The binder, an antibody Fv, covers a surface of bacterial archease where a helix lies beside a strand and neighbouring loops. The surface mixes aromatic and aliphatic side chains with charged ones.

Target sequence: MERYRLFDHTADVGMELFGKSKQELFSNAAAALTDIIFGGPGKDGGVIYRFEVKSSDIEMLLVEYLSELSYIMQVKRLVPARFTIEFTGENHLACNVSGEKFDPSVHGYQTEVKTVTYHKLIVERNSDGSYYARVILDV

Starting heavy and light chains: VH: EVQLQQSGGELAKPGASVKMSCKSSGYTFTSYEMHWAKQAAGAGLEWIGYILPGGSSTAYNAAFKGKATLAADKSSSTAYMAAAALTSEDSAVYYCARGDIYGLEYWGQGTTLTVSS VL: DVLMTQAPLTLPVSLGDQASISCRSSQALLYGNSNSYVEWYLQKPGQSPALLIYKTSNRASGVPDRFSGSGSGTDFTLKISRVEAEDLGVYYCFQDLQPIFTFGGGTKLEIK

Predicted complex (target, then binder):
């Protein structure tokens, strides 16, 4: 099953995201962001960051979640290998991300992501209970 | 409870090197950043850098690159900062602090370094 | 480097007063959904620094609700609604968005 699909949007990059559940949707969102920034996952190097996000609705939750991951990847220089996501309320999650420190001799840095935007942002639940989302990144 | 216990004060001569320690307990040492900061007498705080003990990777303030070296020993849950080619300008209190994306929540008590003139 | 400029350098107050400390960055500190990674620390006399505020406006665990943080872009503020004797010391802002990470120069809160 396709987890995500990347597309160009003017000078920016978009993500279409698919999941059988909210947890799978958010996991696939994190994988898509990692692919955009680094071209793929890192290895488990024993580095772990943790965060929580609370928001007013699922669209805002997704944007704040991706924004925190973007900070961890680009400012803290983590190349993620694994994500553990727990929903602790309707629009509240906790995330552990593990991986390895970015090393330019080993890893690529393909795309700088400046902002996870609200432009054409949507999260939809399909009639079969599955999820679709669309997110545009300012690069 | 989270504790950071720093090594005792140091007196050094110009040109010498020093290595100070920060022993942690009450959390998983390899899962958090360990930051270091300098505070010269009568001065503010200056960020030196951090180490990620899980991967032994580091980030430095450019002003301290070549002056300070950060290291970690996972088996003893201890972080180290070494400083080389000491001058009187290196006289300061040095703090370790555990960090994550929410800032520097736990601080050691500080290690005073005095470099004689 | 991002310069963090605090004002005032010294803030004399009477107990029970409201206090306001500013921190201005030399570059906009905007990430994702506006602001994010500015912290405030208090260093009481003879003590290590202690975290008060993270991500601009969130109080750290155990910090009294008389402390509040706000700001966006280049301008950040710490407010104390009613100063108590235990609040005296030096306040530092810190940014951990733009490497190299930087502290402000400090603001000493003292009794008039």
């Amino acid at each position: 099953m396709e987890r995500y699909r990347l597309f160009d949007h003017t000078a920016d990059v978009g993500m279409e995201l698919f999941g059988k559940s909210k947890q799978e949707l958010f996991s696939n969102a994190a994988a898509a962001l990692t692919d955009i920034i680094f071209g793929g996952p890192g290895k488990d190097g024993g580095v772990i960051y943790r965060f929580e996000v609370k928001s007013s609705d699922i669209e805002m939750l997704l944007v704040e979640y991706l924004s925190e991951l973007s900070y961890i990847m680009q400012v803290k220089r983590l190349v993620p290998a694994r994500f553990t996501i727990e929903f602790t309320g309707e629009n509240h999650l906790a995330c552990n991300v593990s991986g390895e420190k970015f090393d330019p001799s080993v890893h690529g840095y393909q795309t700088e992501v400046k902002t996870v935007t609200y432009h054409k942002l949507i999260v939809e639940r399909n009639s079969d209970g599955s999820y679709y989302a669309r997110v545009i990144l300012d690069v | 409870e989270v504790q950071l216990q720093q090594s005792g004060g140091e007196l050094a001569k110009p040109g010498a090197s020093v290595k100070m320690s920060c022993k942690s307990s009450g959390y998983t040492f390899t899962s958090y950043e360990m930051h270091w900061a300098k505070q010269a007498a009568g001065a503010g705080l200056e960020w030196i850098g951090y180490i990620l003990p899980g991967g032994s990777s580091t980030a430095y303030n450019a002003a301290f690159k070549g002056k300070a070296t950060l290291a970690a020993d996972k088996s003893s849950s201890t972080a180290y900062m070494a400083a080389a080619a000491l001058t009187s300008e290196d006289s300061a209190v040095y703090y370790c602090a555990r960090g994550d994306i929410y800032g520097l929540e736990y601080w050691g008590q500080g290690t005073t370094l005095t470099v004689s003139s | 480097d991002v310069l963090m400029t605090q004002a005032p350098l010294t803030l004399p107050v009477s107990l029970g007063d409201q206090a306001s400390i500013s921190c201005r960055s030399s570059q906009a500190l905007l990430y994702g959904n506006s602001n994010s990674y500015v912290e405030w620390y208090l260093q009481k006399p003879g003590q290590s620094p202690a975290l008060l505020i993270y991500k601009t406006s969130n109080r750290a665990s155990g910090v009294p609700d008389r402390f509040s943080g706000s700001g966006s872009g280049t301008d950040f503020t710490l407010k104390i609604s009613r100063v108590e004797a235990e609040d005296l010391g030096v306040y530092y802002c810190f940014q951990d968005l733009q490497p190299i990470f930087t502290f402000g120069g400090g603001t000493k809160l003292e009794i008039k």

Residues are numbered sequentially along each chain, not by an antibody numbering scheme. All structures and binding changes here come from computation, not from laboratory measurement. Each mutant is made from the incumbent, the best design so far, and compared with it.

## Mutant 1: light-chain position 31

Computationally, the binder carrying light-chain Tyr31→Phe binds comparably to the incumbent, which is still the starting design. In CDR-L1, the tyrosine packs against target Ser70 and Tyr71, and hydrogen-bonds to their backbone and to the side chains of Ser70 and Gln74. Phenylalanine gives up those bonds but keeps the packing and reaches target Val75, while light-chain Gly32 gains a backbone hydrogen bond with target Lys114. The hydroxyl seems dispensable, or its loss is offset. Tyrosine stays.

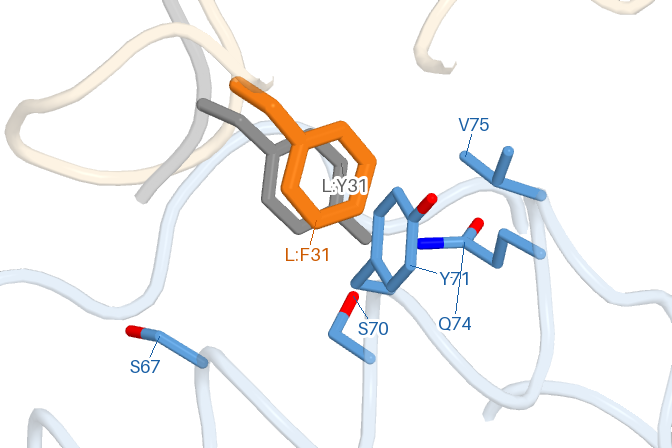
Light-chain Tyr31→Phe beside target Ser70, Tyr71, Gln74 and Val75, with the old side chain gray, the new one orange and the target's residues blue. Throughout, dashed lines are the polar contacts of just the one model drawn; the discussion ignores those that don't recur across predictions.

## Mutant 2: light-chain position 99

The light-chain Pro99→Val variant's predicted affinity for the target is maintained. Both residues only graze target Val75 from CDR-L3, so there is probably little to gain or lose by this exchange. The incumbent keeps proline.

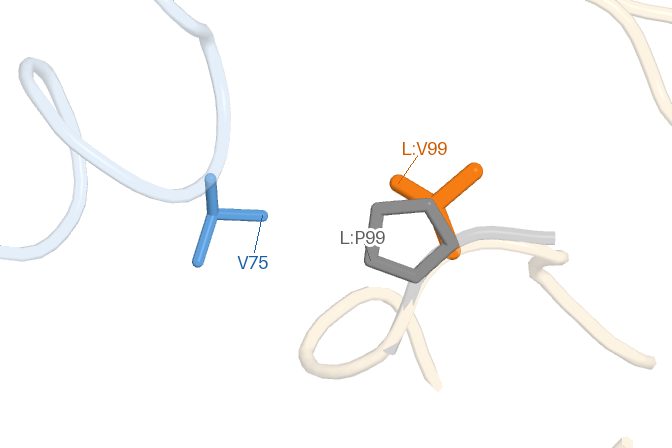
Light-chain Pro99→Val near target Val75.

## Mutant 3: light-chain position 37

If we introduce light-chain Tyr37→Asn, we see looser predicted binding. This CDR-L1 tyrosine hydrogen-bonds to target Glu68 and packs against target Tyr71. Asparagine still touches Tyr71 and forms a hydrogen bond with it, but loses Glu68. A short amide apparently cannot stand in for a long aromatic side chain that serves both partners, and the replacement is dropped.

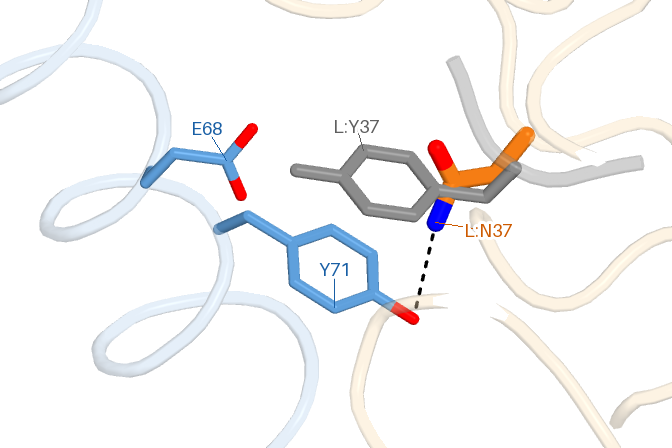
Light-chain Tyr37→Asn with target Glu68 and Tyr71.

## Mutant 4: heavy-chain position 101

For heavy-chain Ile101→Val, the computed verdict on binding is steady. The CDR-H3 isoleucine lies against target Phe51, Tyr71 and Ile72, a hydrophobic patch where strand meets helix. Valine, one carbon smaller, keeps the helix contacts and loses Phe51, which suggests that isoleucine gains little from that contact. The incumbent is unchanged.

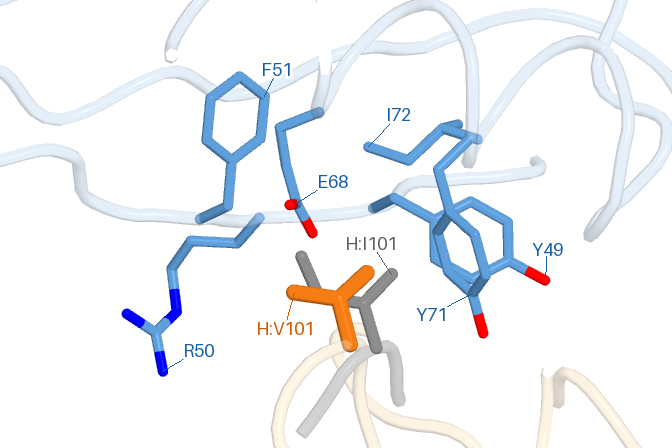
Heavy-chain Ile101→Val among target Phe51, Tyr71 and Ile72.

## Mutant 5: heavy-chain position 101

With heavy-chain Ile101→Leu, the model finds a binder likely tighter than the incumbent. Leucine retains target Phe51, Tyr71 and Ile72 and extends to Tyr49, Lys76 and, in this model, Glu68. Nearby, heavy-chain Thr58 gains a backbone hydrogen bond to target Lys101, and heavy-chain Leu52 leaves target Val47.

Isoleucine and valine both branch at the β-carbon, whereas leucine branches one carbon farther out. Since the first two perform alike, shape probably matters more than size here. This mutant becomes the incumbent.

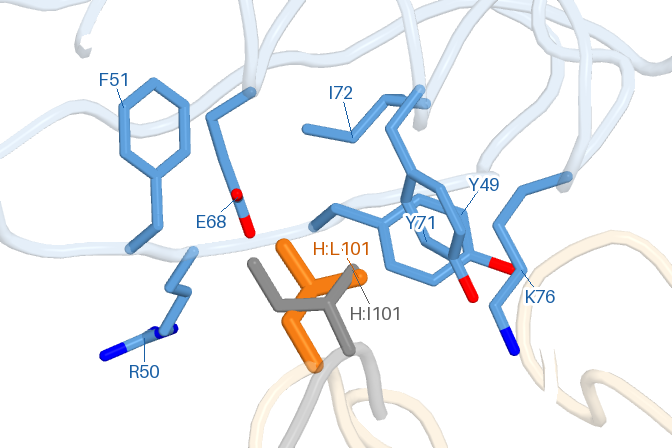
Heavy-chain Ile101→Leu among target Tyr49, Phe51, Glu68, Tyr71, Ile72 and Lys76.

## Mutant 6: heavy-chain position 52

In the computation, the binder carrying heavy-chain Leu52→Phe compares favorably with the incumbent. The CDR-H2 leucine now rests only on target Tyr49, while phenylalanine spans Val47, Ile48 and Tyr49. A broad, flat ring plausibly covers this nonpolar stretch better. Heavy-chain Gly55 also gains a backbone-to-backbone hydrogen bond with target Gly46, which may contribute. Phe52 is carried forward with heavy-chain Leu101.

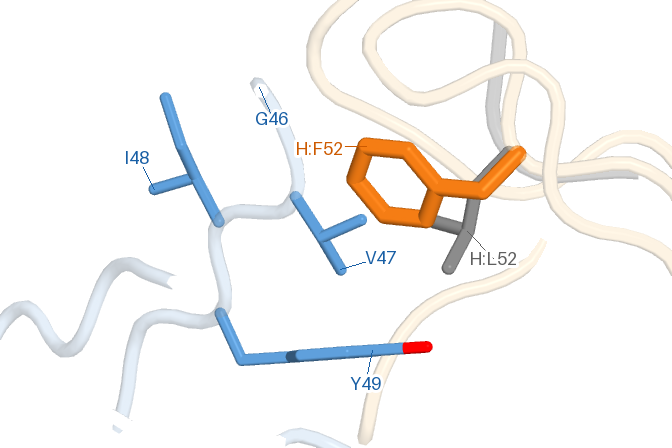
Heavy-chain Leu52→Phe along target Val47, Ile48 and Tyr49.

## Mutant 7: heavy-chain position 31

The heavy-chain Ser31→Asn variant's modelled affinity increases. In CDR-H1, serine makes a backbone hydrogen bond to target Arg50; asparagine instead packs against target Ile48. The longer side chain may add useful coverage of the strand, although these contacts do not fully explain why the trade pays. Asn31 joins the incumbent.

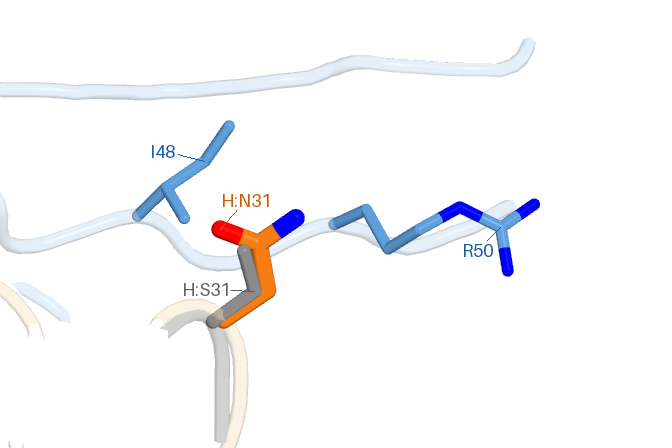
Heavy-chain Ser31→Asn near target Ile48 and Arg50.

## Mutant 8: light-chain position 101

If we make light-chain Phe101→Leu, the prediction is looser binding. The CDR-L3 phenylalanine packs against target Val75, whereas leucine has no lasting contact with the target. Light-chain Tyr31 picks up Val75, and light-chain Asp96 forms a salt bridge with target Lys76, but these do not make up the difference. The ring's reach seems to be needed, so phenylalanine stays.

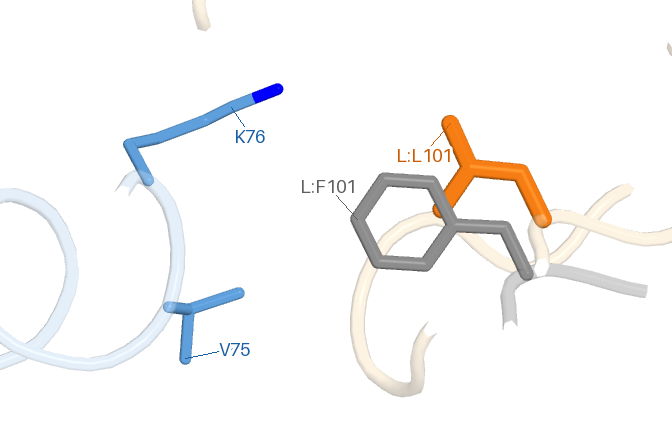
Light-chain Phe101→Leu near target Val75 and Lys76.

## Mutant 9: light-chain position 33

The predicted verdict for light-chain Asn33→Ile is that binding worsens. In the incumbent, this CDR-L1 asparagine hydrogen-bonds to target Ser67 and packs against target Tyr118. Isoleucine keeps Tyr118 and adds Val63, but its side chain cannot form a hydrogen bond. Heavy-chain Asn31 also loses target Ile48. The polar contact appears to be worth more than the extra nonpolar packing, and asparagine is retained.

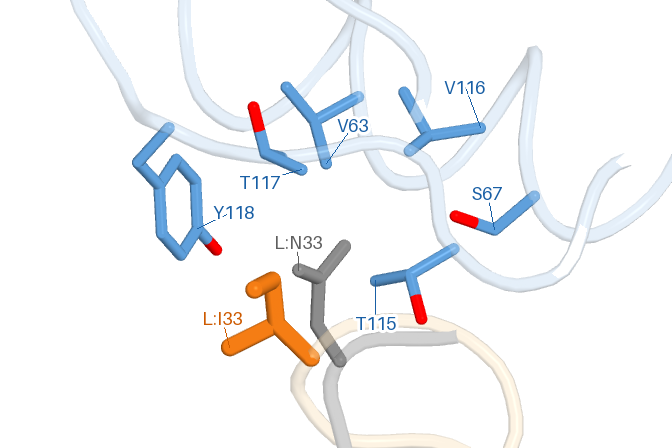
Light-chain Asn33→Ile with target Val63, Ser67 and Tyr118.

## Mutant 10: heavy-chain position 55

Heavy-chain Gly55→Ile yields a binder likely far looser than the incumbent. Glycine lets the CDR-H2 backbone hydrogen-bond to that of target Gly46. Isoleucine packs against target Val47 and Lys101, but that bond disappears, as does the one from heavy-chain Thr58 to Lys101. Heavy-chain Asn31 and Phe52 both lose target Ile48. The added bulk probably disturbs the close fit of the loop, and the mutant is set aside.

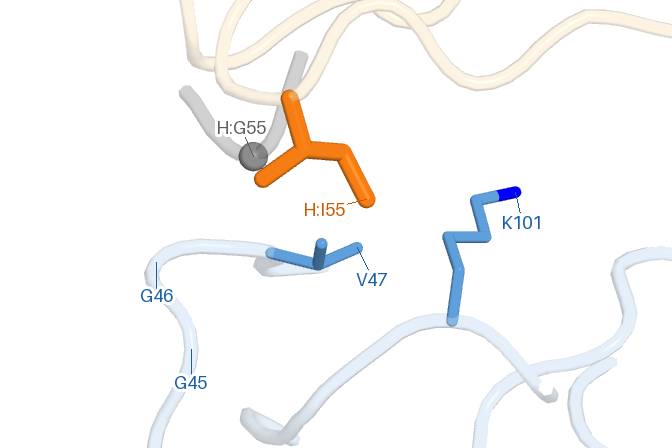
Heavy-chain Gly55→Ile beside target Gly46, Val47 and Lys101.

## Mutant 11: heavy-chain position 50

Computationally, the binder carrying heavy-chain Tyr50→Val binds far less favorably than the incumbent. This CDR-H2 tyrosine now only brushes target Tyr49 and Lys76, and valine makes no persistent contact, so direct interactions hardly explain the size of the effect.

The losses lie elsewhere: heavy-chain Phe52 leaves target Ile48, heavy-chain Gly55 loses its bond with target Gly46, and light-chain Phe101 leaves target Val75. The tyrosine may therefore act as a support that positions other binder residues. It is kept.

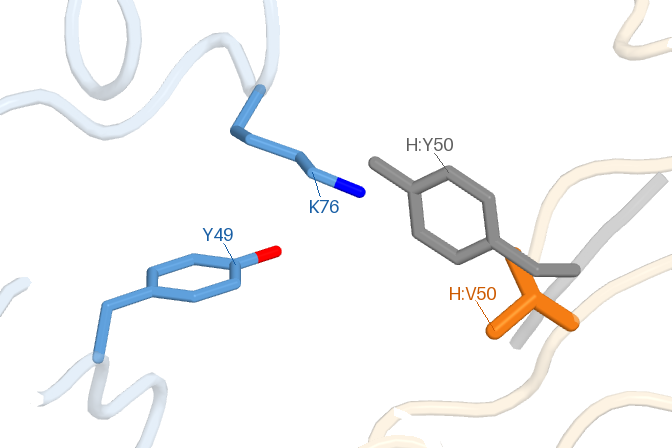
Heavy-chain Tyr50→Val near target Tyr49 and Lys76.

## Mutant 12: light-chain position 32

The light-chain Gly32→Ser variant's expected affinity is about unchanged. The CDR-L1 glycine lightly touches target Ser67, Lys114 and Thr115, and serine just as lightly touches Ser67 and Thr115. There seems to be room for a small side chain, but no advantage in this one. Glycine remains.

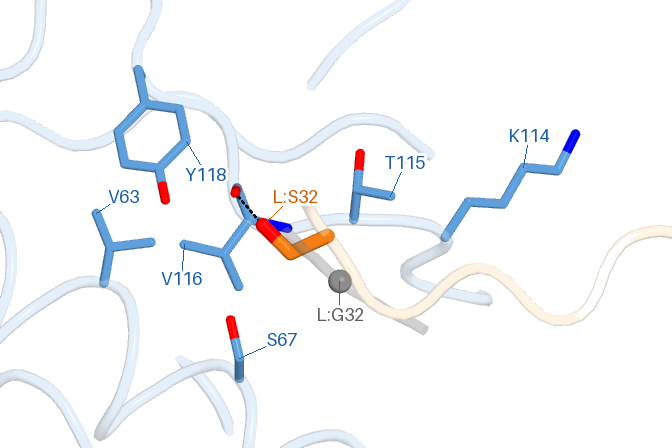
Light-chain Gly32→Ser near target Ser67, Lys114 and Thr115.

## Mutant 13: heavy-chain position 55

If we introduce heavy-chain Gly55→Leu, the model shows much looser binding. Leucine packs against target Ile48, Leu78, Glu100 and Lys101, yet the backbone bond with Gly46 is again lost. Heavy-chain Asn31, Glu33 and Phe52 also lose their packing on target Ile48, Tyr49 and Val47, respectively. Since leucine and isoleucine both fare poorly, the likely problem is bulk, or the loss of glycine's backbone freedom, wherever the side chain branches. The incumbent keeps glycine.

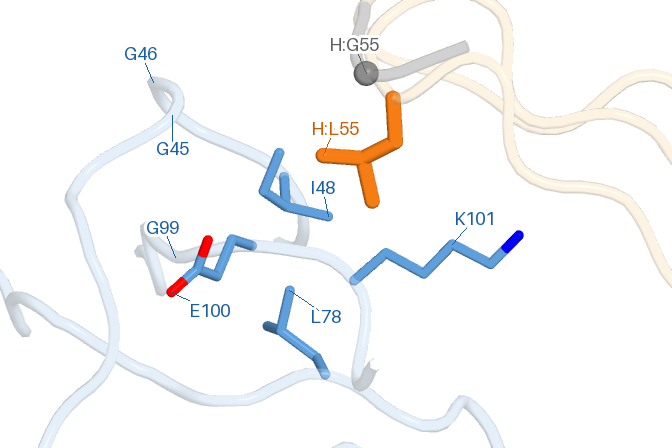
Heavy-chain Gly55→Leu among target Gly46, Ile48, Leu78, Glu100 and Lys101.

## Mutant 14: heavy-chain position 102

For heavy-chain Tyr102→Leu, the computed verdict is much worsened binding. This CDR-H3 tyrosine packs against target Phe51 and hydrogen-bonds to the backbone of target Glu52. The mutant cannot be placed on the target with confidence, so its contacts are unknown. Tyrosine plausibly anchors the binder at the strand, though this replacement cannot separate the role of the ring from that of the hydroxyl. It is not adopted.

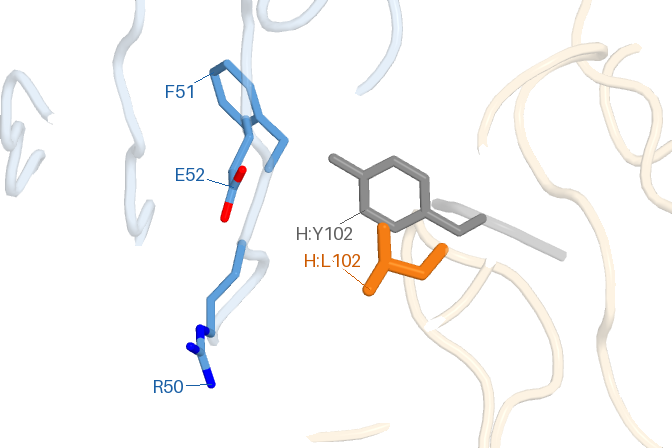
Heavy-chain Tyr102→Leu with target Phe51 and Glu52.

## Mutant 15: light-chain position 101

With light-chain Phe101→Arg, the binder is predicted to be far looser than the incumbent. Arginine gives up the packing on target Val75 and brings a positive charge close to target Lys76. Heavy-chain Glu33 loses its hold on target Tyr49, and heavy-chain Asn31 moves from target Ile48 to Gly46. Leucine here also loses Val75 but costs less, suggesting that charge repulsion adds to the damage. Phenylalanine is kept.

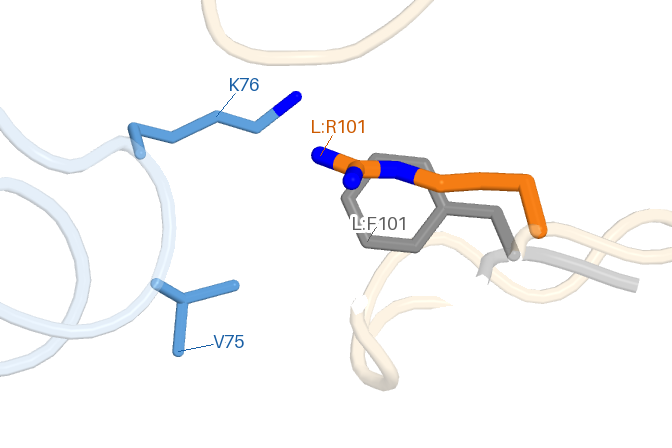
Light-chain Phe101→Arg near target Val75 and Lys76.

## Mutant 16: heavy-chain position 33

In the model, the binder carrying heavy-chain Glu33→Trp compares very unfavorably with the incumbent. This CDR-H1 glutamate forms a salt bridge with target Lys76, hydrogen-bonds to target Tyr49 and packs against both. With tryptophan the binder shifts on the target: the new ring lies against target Lys101, and heavy-chain Asn31 and Phe52 lose contacts with target Val47 or Ile48. Lost charge and added bulk may both contribute. Glutamate stays.

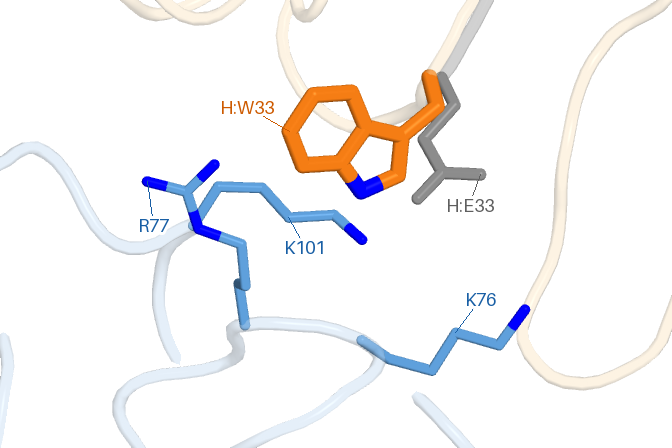
Heavy-chain Glu33→Trp with target Lys76, Arg77 and Lys101, the old binder laid onto the new pose.

## The final design

The best design overall is mutant 7, which carries heavy-chain Ser31→Asn + Leu52→Phe + Ile101→Leu and the original light chain. It is predicted to bind far better than the starting design, and its interface is modelled with confidence.

Final sequences: VH: EVQLQQSGGELAKPGASVKMSCKSSGYTFTNYEMHWAKQAAGAGLEWIGYIFPGGSSTAYNAAFKGKATLAADKSSSTAYMAAAALTSEDSAVYYCARGDLYGLEYWGQGTTLTVSS VL: DVLMTQAPLTLPVSLGDQASISCRSSQALLYGNSNSYVEWYLQKPGQSPALLIYKTSNRASGVPDRFSGSGSGTDFTLKISRVEAEDLGVYYCFQDLQPIFTFGGGTKLEIK

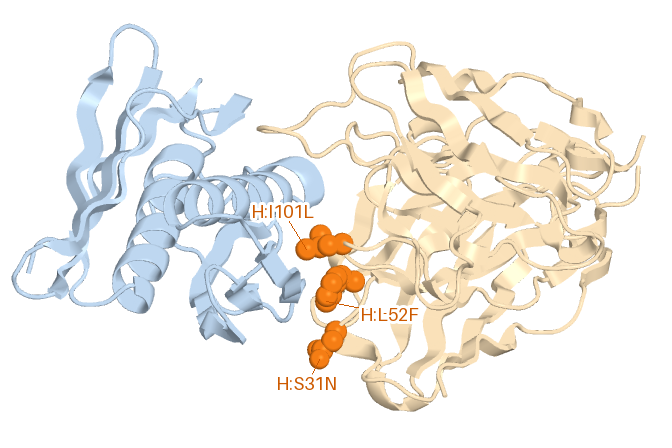
The whole final complex, with the target pale blue, the binder pale orange and the side chains that differ from the start shown as orange spheres.

## What this target wants

The predictions favor close coverage of the target's strand and the adjoining helix. On the heavy chain, this means leucine at 101 between strand and helix, phenylalanine at 52 across target Val47 to Tyr49, and asparagine at 31 against target Ile48. They also favor keeping heavy-chain Glu33 opposite target Lys76, Tyr102 at target Phe51 and Glu52, Gly55 against target Gly46, and Tyr50 as a probable support.

On the light chain, the models prefer Tyr37 for target Glu68 and Tyr71, a polar Asn33 for target Ser67, and an aromatic Phe101 for target Val75. Light-chain positions 31, 32 and 99 tolerate the modest changes tried, without predicted gain.

The changes to avoid, by these predictions, are bulk at heavy-chain 55, positive charge near target Lys76, a large neutral ring in place of that lysine's acidic partner, and smaller nonaromatic replacements for heavy-chain Tyr50 and Tyr102 or light-chain Tyr37 and Phe101. New nonpolar contacts appear to help only when the surrounding interface keeps its fit.